# Mutating a minibinder against a Vagococcus LexA family protein

The starting design is a 68-residue minibinder that rests its first and second helices against the target, a LexA family protein from Vagococcus. All structures and binding effects here are predictions, not measurements.

Target sequence: MNKANSEPTDKMVNVLEVISNFIDDEGYPPSIRDLCDLCFLKSTSAVHQYLDRLESRELIIRIPKVSRGLTITEKGKDILKQKNLASAENTN

Starting binder: PPPPGYYSVEDLTKLVDEYYPDFLKKYGLKEDLYLLDQMYDIANDYVGNFEMFEIKIAELKESYLKSL

Predicted structure:
Amino acid sequence: MNKANSEPTDKMVNVLEVISNFIDDEGYPPSIRDLCDLCFLKSTSAVHQYLDRLESRELIIRIPKVSRGLTITEKGKDILKQKNLASAENTN
Amino acid sequence: PPPPGYYSVEDLTKLVDEYYPDFLKKYGLKEDLYLLDQMYDIANDYVGNFEMFEIKIAELKESYLKSL
Repeated sequence: MNKANSEPTDKMVNVLEVISNFIDDEGYPPSIRDLCDLCFLKSTSAVHQYLDRLESRELIIRIPKVSRGLTITEKGKDILKQKNLASAENTN
Repeated sequence: PPPPGYYSVEDLTKLVDEYYPDFLKKYGLKEDLYLLDQMYDIANDYVGNFEMFEIKIAELKESYLKSL
């Protein structure tokens, strides 16, 4: 029933962007440890929490029991496009 | 003063899970997932610094109420 389509926070979008940039740069998704390091998070528990929140908003999909088993959805890619447009202050 | 011991991400997240619904109930507010996510962000940013965690949560609540 809770259908609030609130925007993800800037911190959530940053994690999503790090995932996207890693995939673009390396050709495969980052591990939990990669994200912990790249996002300067104090523990892997924070990484898991961010991934849970991104997944619940359908911005990523995770594959159970697969190392590096995560994919950015089209909705997630759209969020990143919106961030890039906002940074350029393109309001159209 | 901060309580003794280290507060982990899990500990602070558990506190957010109490603070968020209590805040909504106290002020008759509707669900706001953006607010909840902001509280989780604070928990992640202030692991090991309970005093700052509490201050930042209080600041967020005050700012939210002013925006209503």

On the binder's first helix, V9 touches target S45 and A46, while E10 and T13 hydrogen-bond to target S45 and Q49, respectively. On the second, Y34 lies along the target's E7–T9 loop, Y40 covers target Q49 and R53, and N44 meets target A46, Q49 and Y50. Salt bridges join binder D37 to target R53 and R57, binder D41 to target R53, and binder D45 to target K11.

Each variant is built from the best design so far, called the reference, and compared with it.

## Y34->R and N44->V

What happens when the second helix takes an arginine and a valine? Predicted affinity rises, and this variant becomes the reference.

Where Y34 leaned on the target's loop, R34 hydrogen-bonds to the backbone of target N5 and P8. V44 gives up asparagine's hydrogen bond to target Q49 but rests against Q49 and Y50, whose ring plausibly suits a nonpolar neighbour. Either mutation could supply the gain.

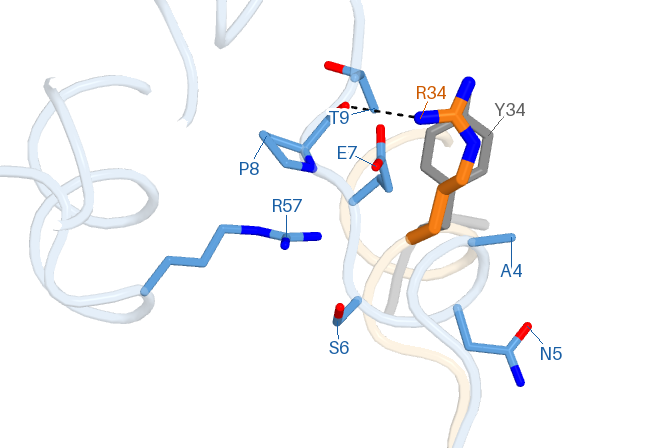
Y34->R beside target A4–T9 and R57, with the old side chain gray, the new one orange and target residues blue. Throughout, dashed lines are the polar contacts of just the one model drawn; the text follows the consensus of the predictions, so the two can differ.

## D17->K, R34->K and V44->N

How do lysines at 17 and 34 fare with asparagine back at 44? Predicted binding is far weaker.

K34 touches target T9 without arginine's hydrogen bonds to the loop. N44 regains its bond to target Q49, and position 17 makes no lasting contact. A looser hold on the loop may contribute, but no mutation is isolated.

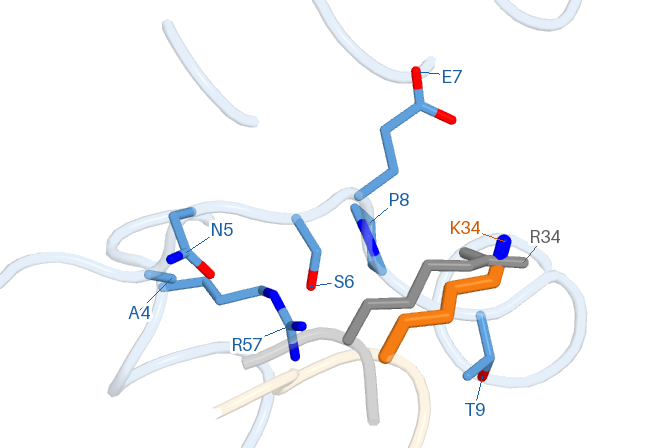
R34->K beside target A4–T9 and R57.

## D37->G and V44->T

What follows from glycine at 37 and threonine at 44? The predicted effect is strongly negative, and the binder cannot be placed reliably.

Glycine lacks the carboxylate that paired with target R53 and R57, and it tends to loosen helices. Threonine adds a hydroxyl where valine met target Y50. Both are plausible costs.

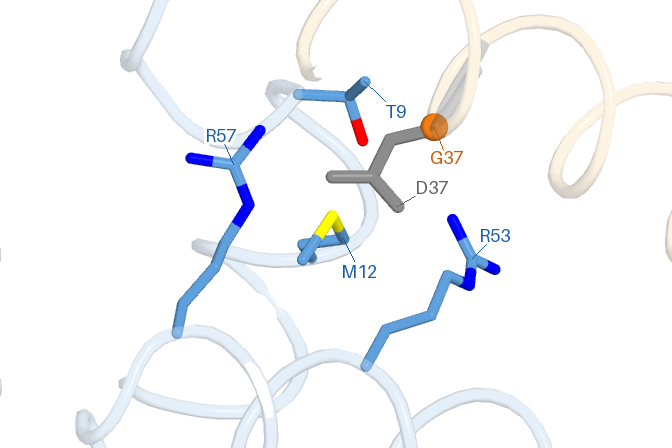
D37->G laid onto the reference pose, near target T9, M12, R53 and R57.

## V9->L and P21->S

How does the first helix respond to leucine at 9 and serine at 21? The variant is predicted to bind better, so both mutations carry forward.

L9 touches target S45 and A46 as valine did, while it and binder Y40 lose touch with target Q49. Position 21 has no stable target contact. The contacts do not explain the gain, though replacing proline may steady the helix.

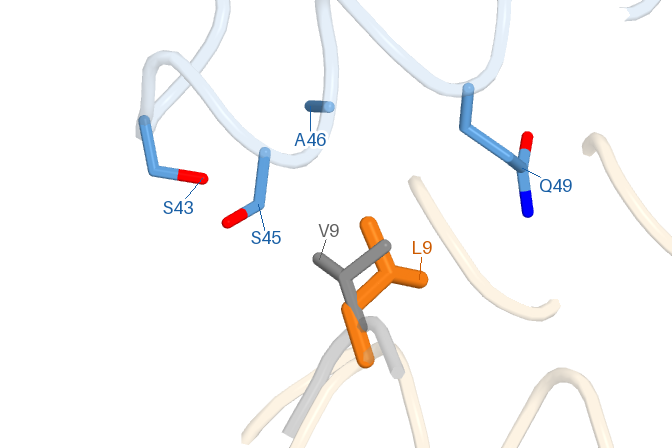
V9->L beside target S43, S45, A46 and Q49.

## L33->F and D45->H

What do rings at 33 and 45 bring? Predicted affinity falls, and the reference stays.

L33 leaned on target R57, whereas F33 reaches target A4 and makes backbone hydrogen bonds with N5 and R57. H45 trades the salt bridge to target K11 for a backbone hydrogen bond with K42. The lost charge pair may outweigh these additions.

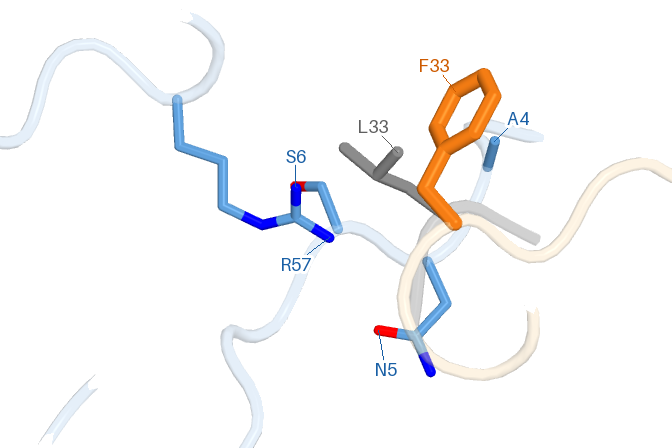
L33->F near target A4, N5, S6 and R57.

## R34->E and V44->A

What if the charge at 34 reverses while 44 shrinks? Predicted binding is much weaker, with no dependable pose.

In the current reference, R34 hydrogen-bonds to the backbone of target E7 and P8. Glutamate cannot donate side-chain hydrogen bonds and may be repelled by E7, while alanine offers target Y50 less surface.

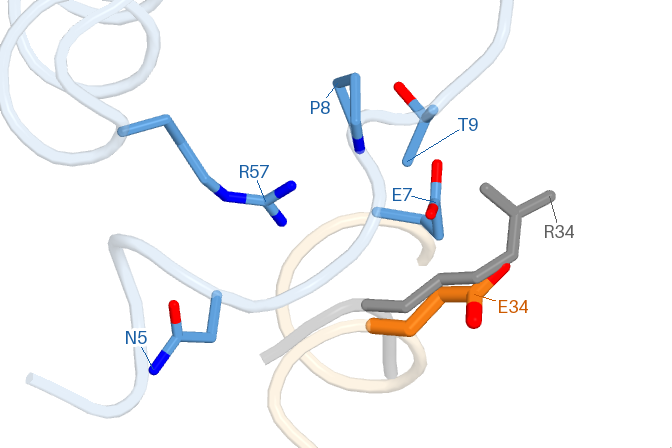
R34->E near target N5, E7, P8, T9 and R57.

## L33->F and V44->I

Do larger nonpolar side chains at 33 and 44 make a difference? Predicted affinity is essentially unchanged, and neither is kept.

I44 extends valine's contact with target Y50 to A46 and Q49. F33 reaches target N2 and K3 and makes a backbone hydrogen bond with R57. Broader contact need not mean stronger predicted binding.

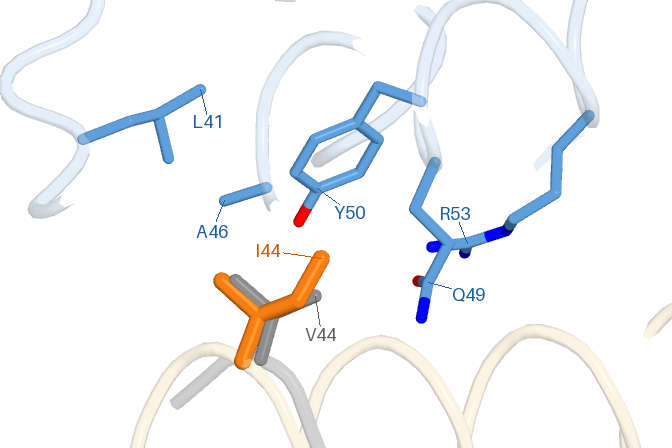
V44->I among target L41, A46, Q49, Y50 and R53.

## E31->V and D41->Q

What comes of neutralizing acids in a binder loop and the second helix? Predicted affinity falls sharply, leaving the binder's placement uncertain.

E31 had no persistent target contact. D41, however, hydrogen-bonded to target T9 and Y50, touched K11 and paired with R53. Longer, uncharged glutamine probably fits that network poorly.

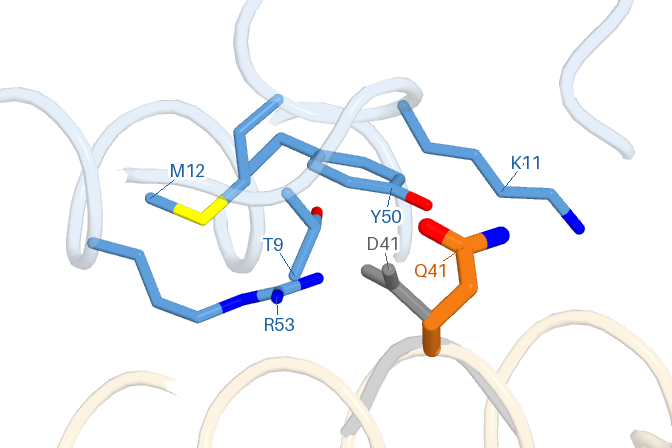
D41->Q laid onto the reference pose, among target T9, K11, M12, Y50 and R53.

## P1->Q, T13->V and I55->E

How do mutations at the binder's N-terminus and in its first and third helices add up? The predicted effect is positive, and all three enter the reference.

V13 replaces threonine's hydrogen bond to target Q49 with packing, and binder Y40 regains contact with Q49. Valine has threonine's shape without a hydroxyl to strip of water, which may help. Positions 1 and 55 have no regular target partner, but could contribute indirectly.

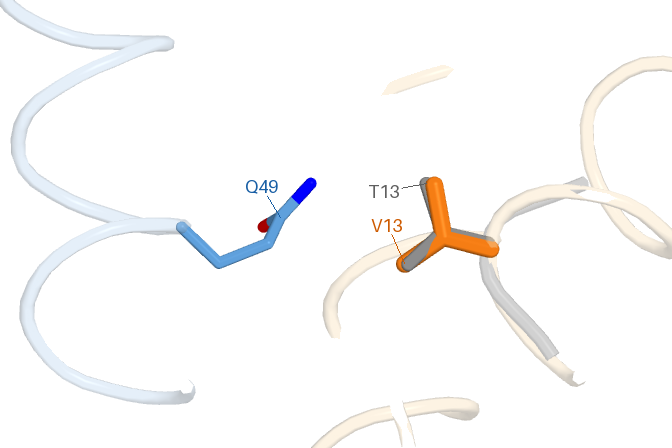
T13->V beside target Q49.

## E31->Y, D37->E and D41->M

What about tyrosine in the loop, a longer acid at 37 and methionine at 41? This variant is predicted to bind far worse and has no trustworthy pose.

Position 31 had no steady contact to lose. E37 keeps its charge but may misalign with target R53 and R57, and methionine cannot reproduce D41's polar network.

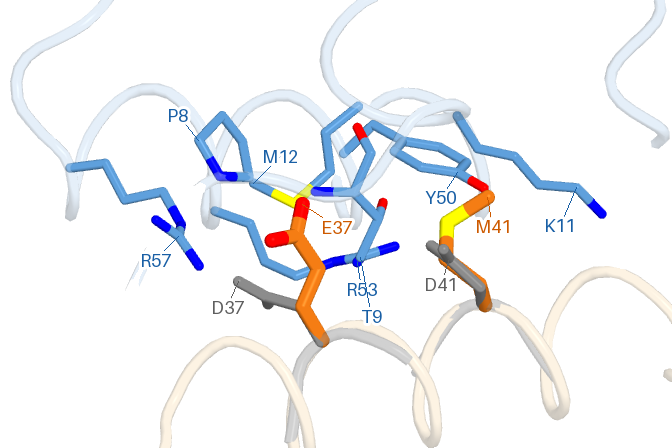
D37->E and D41->M laid onto the reference pose, near target T9, K11, Y50, R53 and R57.

## L9->F and D41->L

How does the interface take phenylalanine at 9 and leucine at 41? Predicted affinity drops steeply, and no clear pose emerges.

Phenylalanine may crowd target S45, A46 and Q49, which L9 touches in this reference. Leucine at 41 resembles aspartate in shape but offers no charge to target R53.

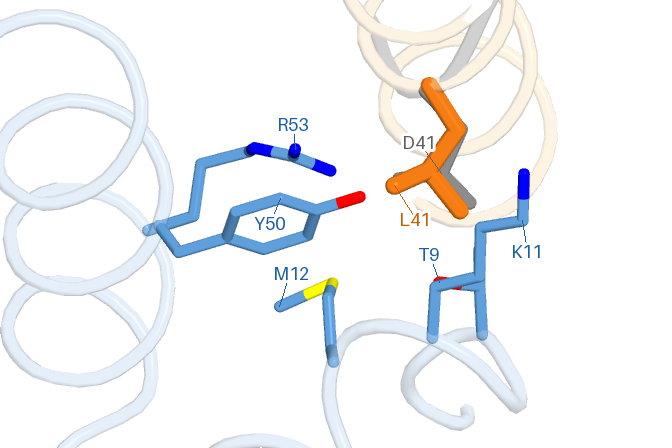
D41->L laid onto the reference pose, among target T9, K11, M12, Y50 and R53.

## Q38->E and D41->N

What happens if the negative charge moves from 41 to 38? Predicted binding is far weaker, and the complex is not modelled with confidence.

Q38 only grazed target T9, so an acid there is probably poorly placed to replace D41. Asparagine keeps aspartate's size, suggesting that the charge at 41 itself matters.

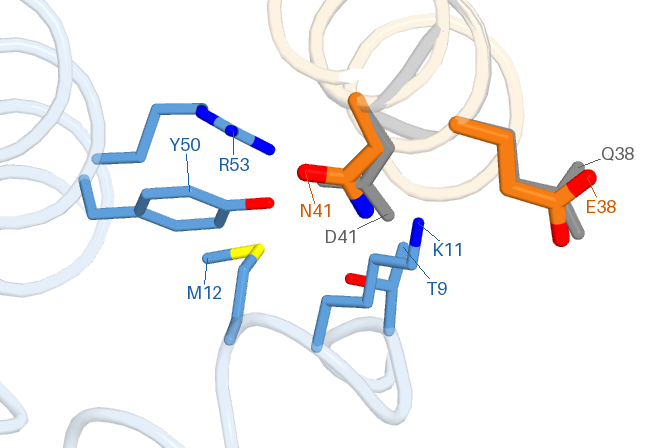
D41->N and Q38->E laid onto the reference pose, near target T9, K11, M12, Y50 and R53.

## L33->F and Y40->F

What do phenylalanines at both 33 and 40 do? The predicted effect is large and negative.

F40 still covers target Q49 and R53, and F33 again reaches target N2 and K3, so the contacts offer little explanation. Because F33 with I44 was neutral, suspicion falls on tyrosine's lost hydroxyl, though that variant had a different reference.

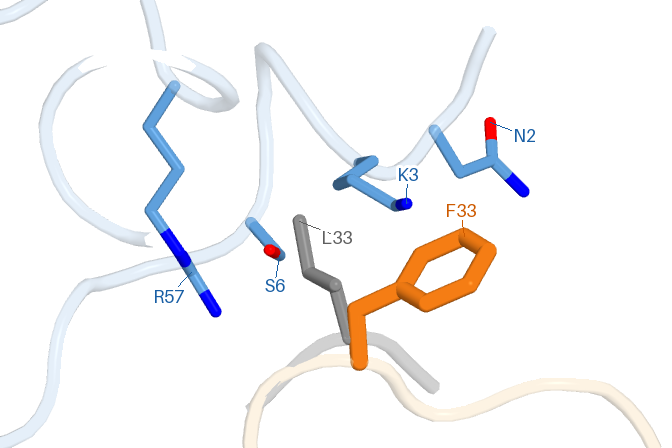
L33->F near target N2, K3, S6 and R57.

## L9->M and L33->K

How does the binder fare when these leucines become methionine and lysine? It is predicted to bind much worse, with no reliable placement.

Lysine puts a positive charge where L33 touched target R57, possibly causing repulsion. Flexible methionine may also sit less snugly against target S45, A46 and Q49.

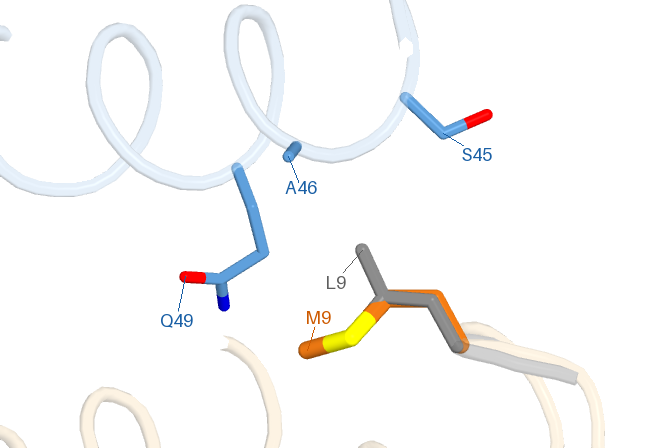
L9->M laid onto the reference pose, beside target S45, A46 and Q49.

## Q38->M and D41->L

What if both 38 and 41 turn nonpolar? Predicted affinity falls a long way, and the pose is unresolved.

Q38 had little contact to give up, so the likelier cause is losing D41's bonds to target T9, Y50 and R53.

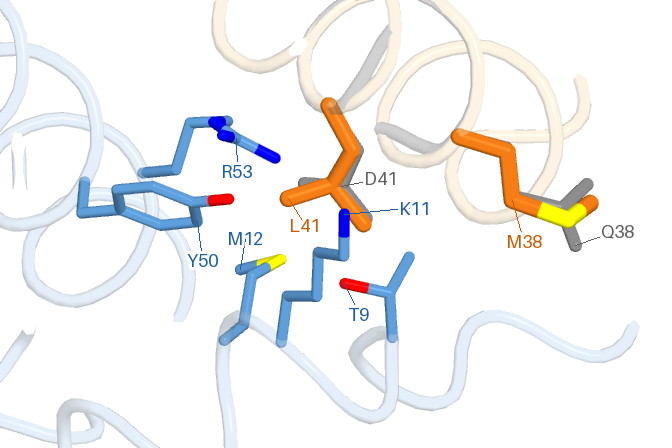
D41->L and Q38->M laid onto the reference pose, near target T9, K11, M12, Y50 and R53.

## L9->I and K61->L

What results from isoleucine at 9 and leucine in the third helix? Predicted binding is weaker, so the reference stands.

I9 keeps leucine's contacts with target S45, A46 and Q49, and position 61 stays without a steady partner. Target Q49 gains contact with binder V44 but loses binder Y40. Isoleucine's branching near the backbone may shift the packing, though the cause is unclear.

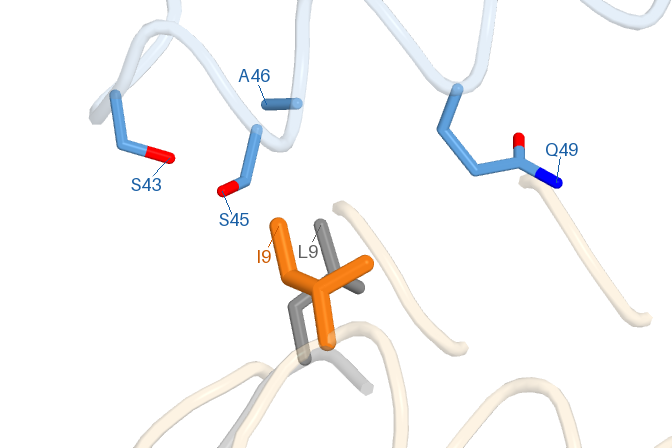
L9->I beside target S43, S45, A46 and Q49.

## What this target wants from a binder

The best design carries P1->Q, V9->L, T13->V, P21->S, Y34->R, N44->V and I55->E, and is predicted to bind far better than the start.

Final binder: QPPPGYYSLEDLVKLVDEYYSDFLKKYGLKEDLRLLDQMYDIAVDYVGNFEMFEEKIAELKESYLKSL

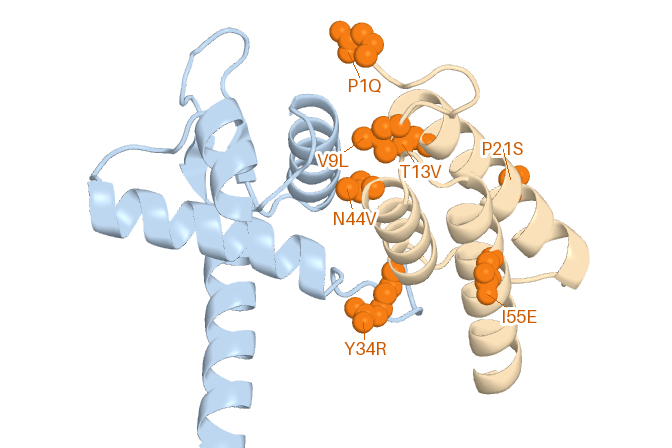
The final complex, with the target pale blue, the binder pale orange and side chains that differ from the start as orange spheres.

The predictions favor aspartates along the binder's second helix: D37 facing target R53 and R57, D41 linking target T9, Y50 and R53, and D45 pairing with target K11. Every variant that replaces D37 or D41 is predicted to bind far worse, although each also changes something else.

Around these acids, the predictions favor arginine at 34 to hydrogen-bond with the target's loop backbone, and tyrosine at 40 over target Q49 and R53. Modest nonpolar side chains complete the interface: L9 against target S45, A46 and Q49, V13 against target Q49, L33 against target R57, and V44 against target Y50.

They disfavor combinations that remove those aspartates, replace R34, drop Y40's hydroxyl, put lysine at 33 or exchange L9 for another nonpolar residue. Extra bulk at 33 and 44 brings no predicted gain.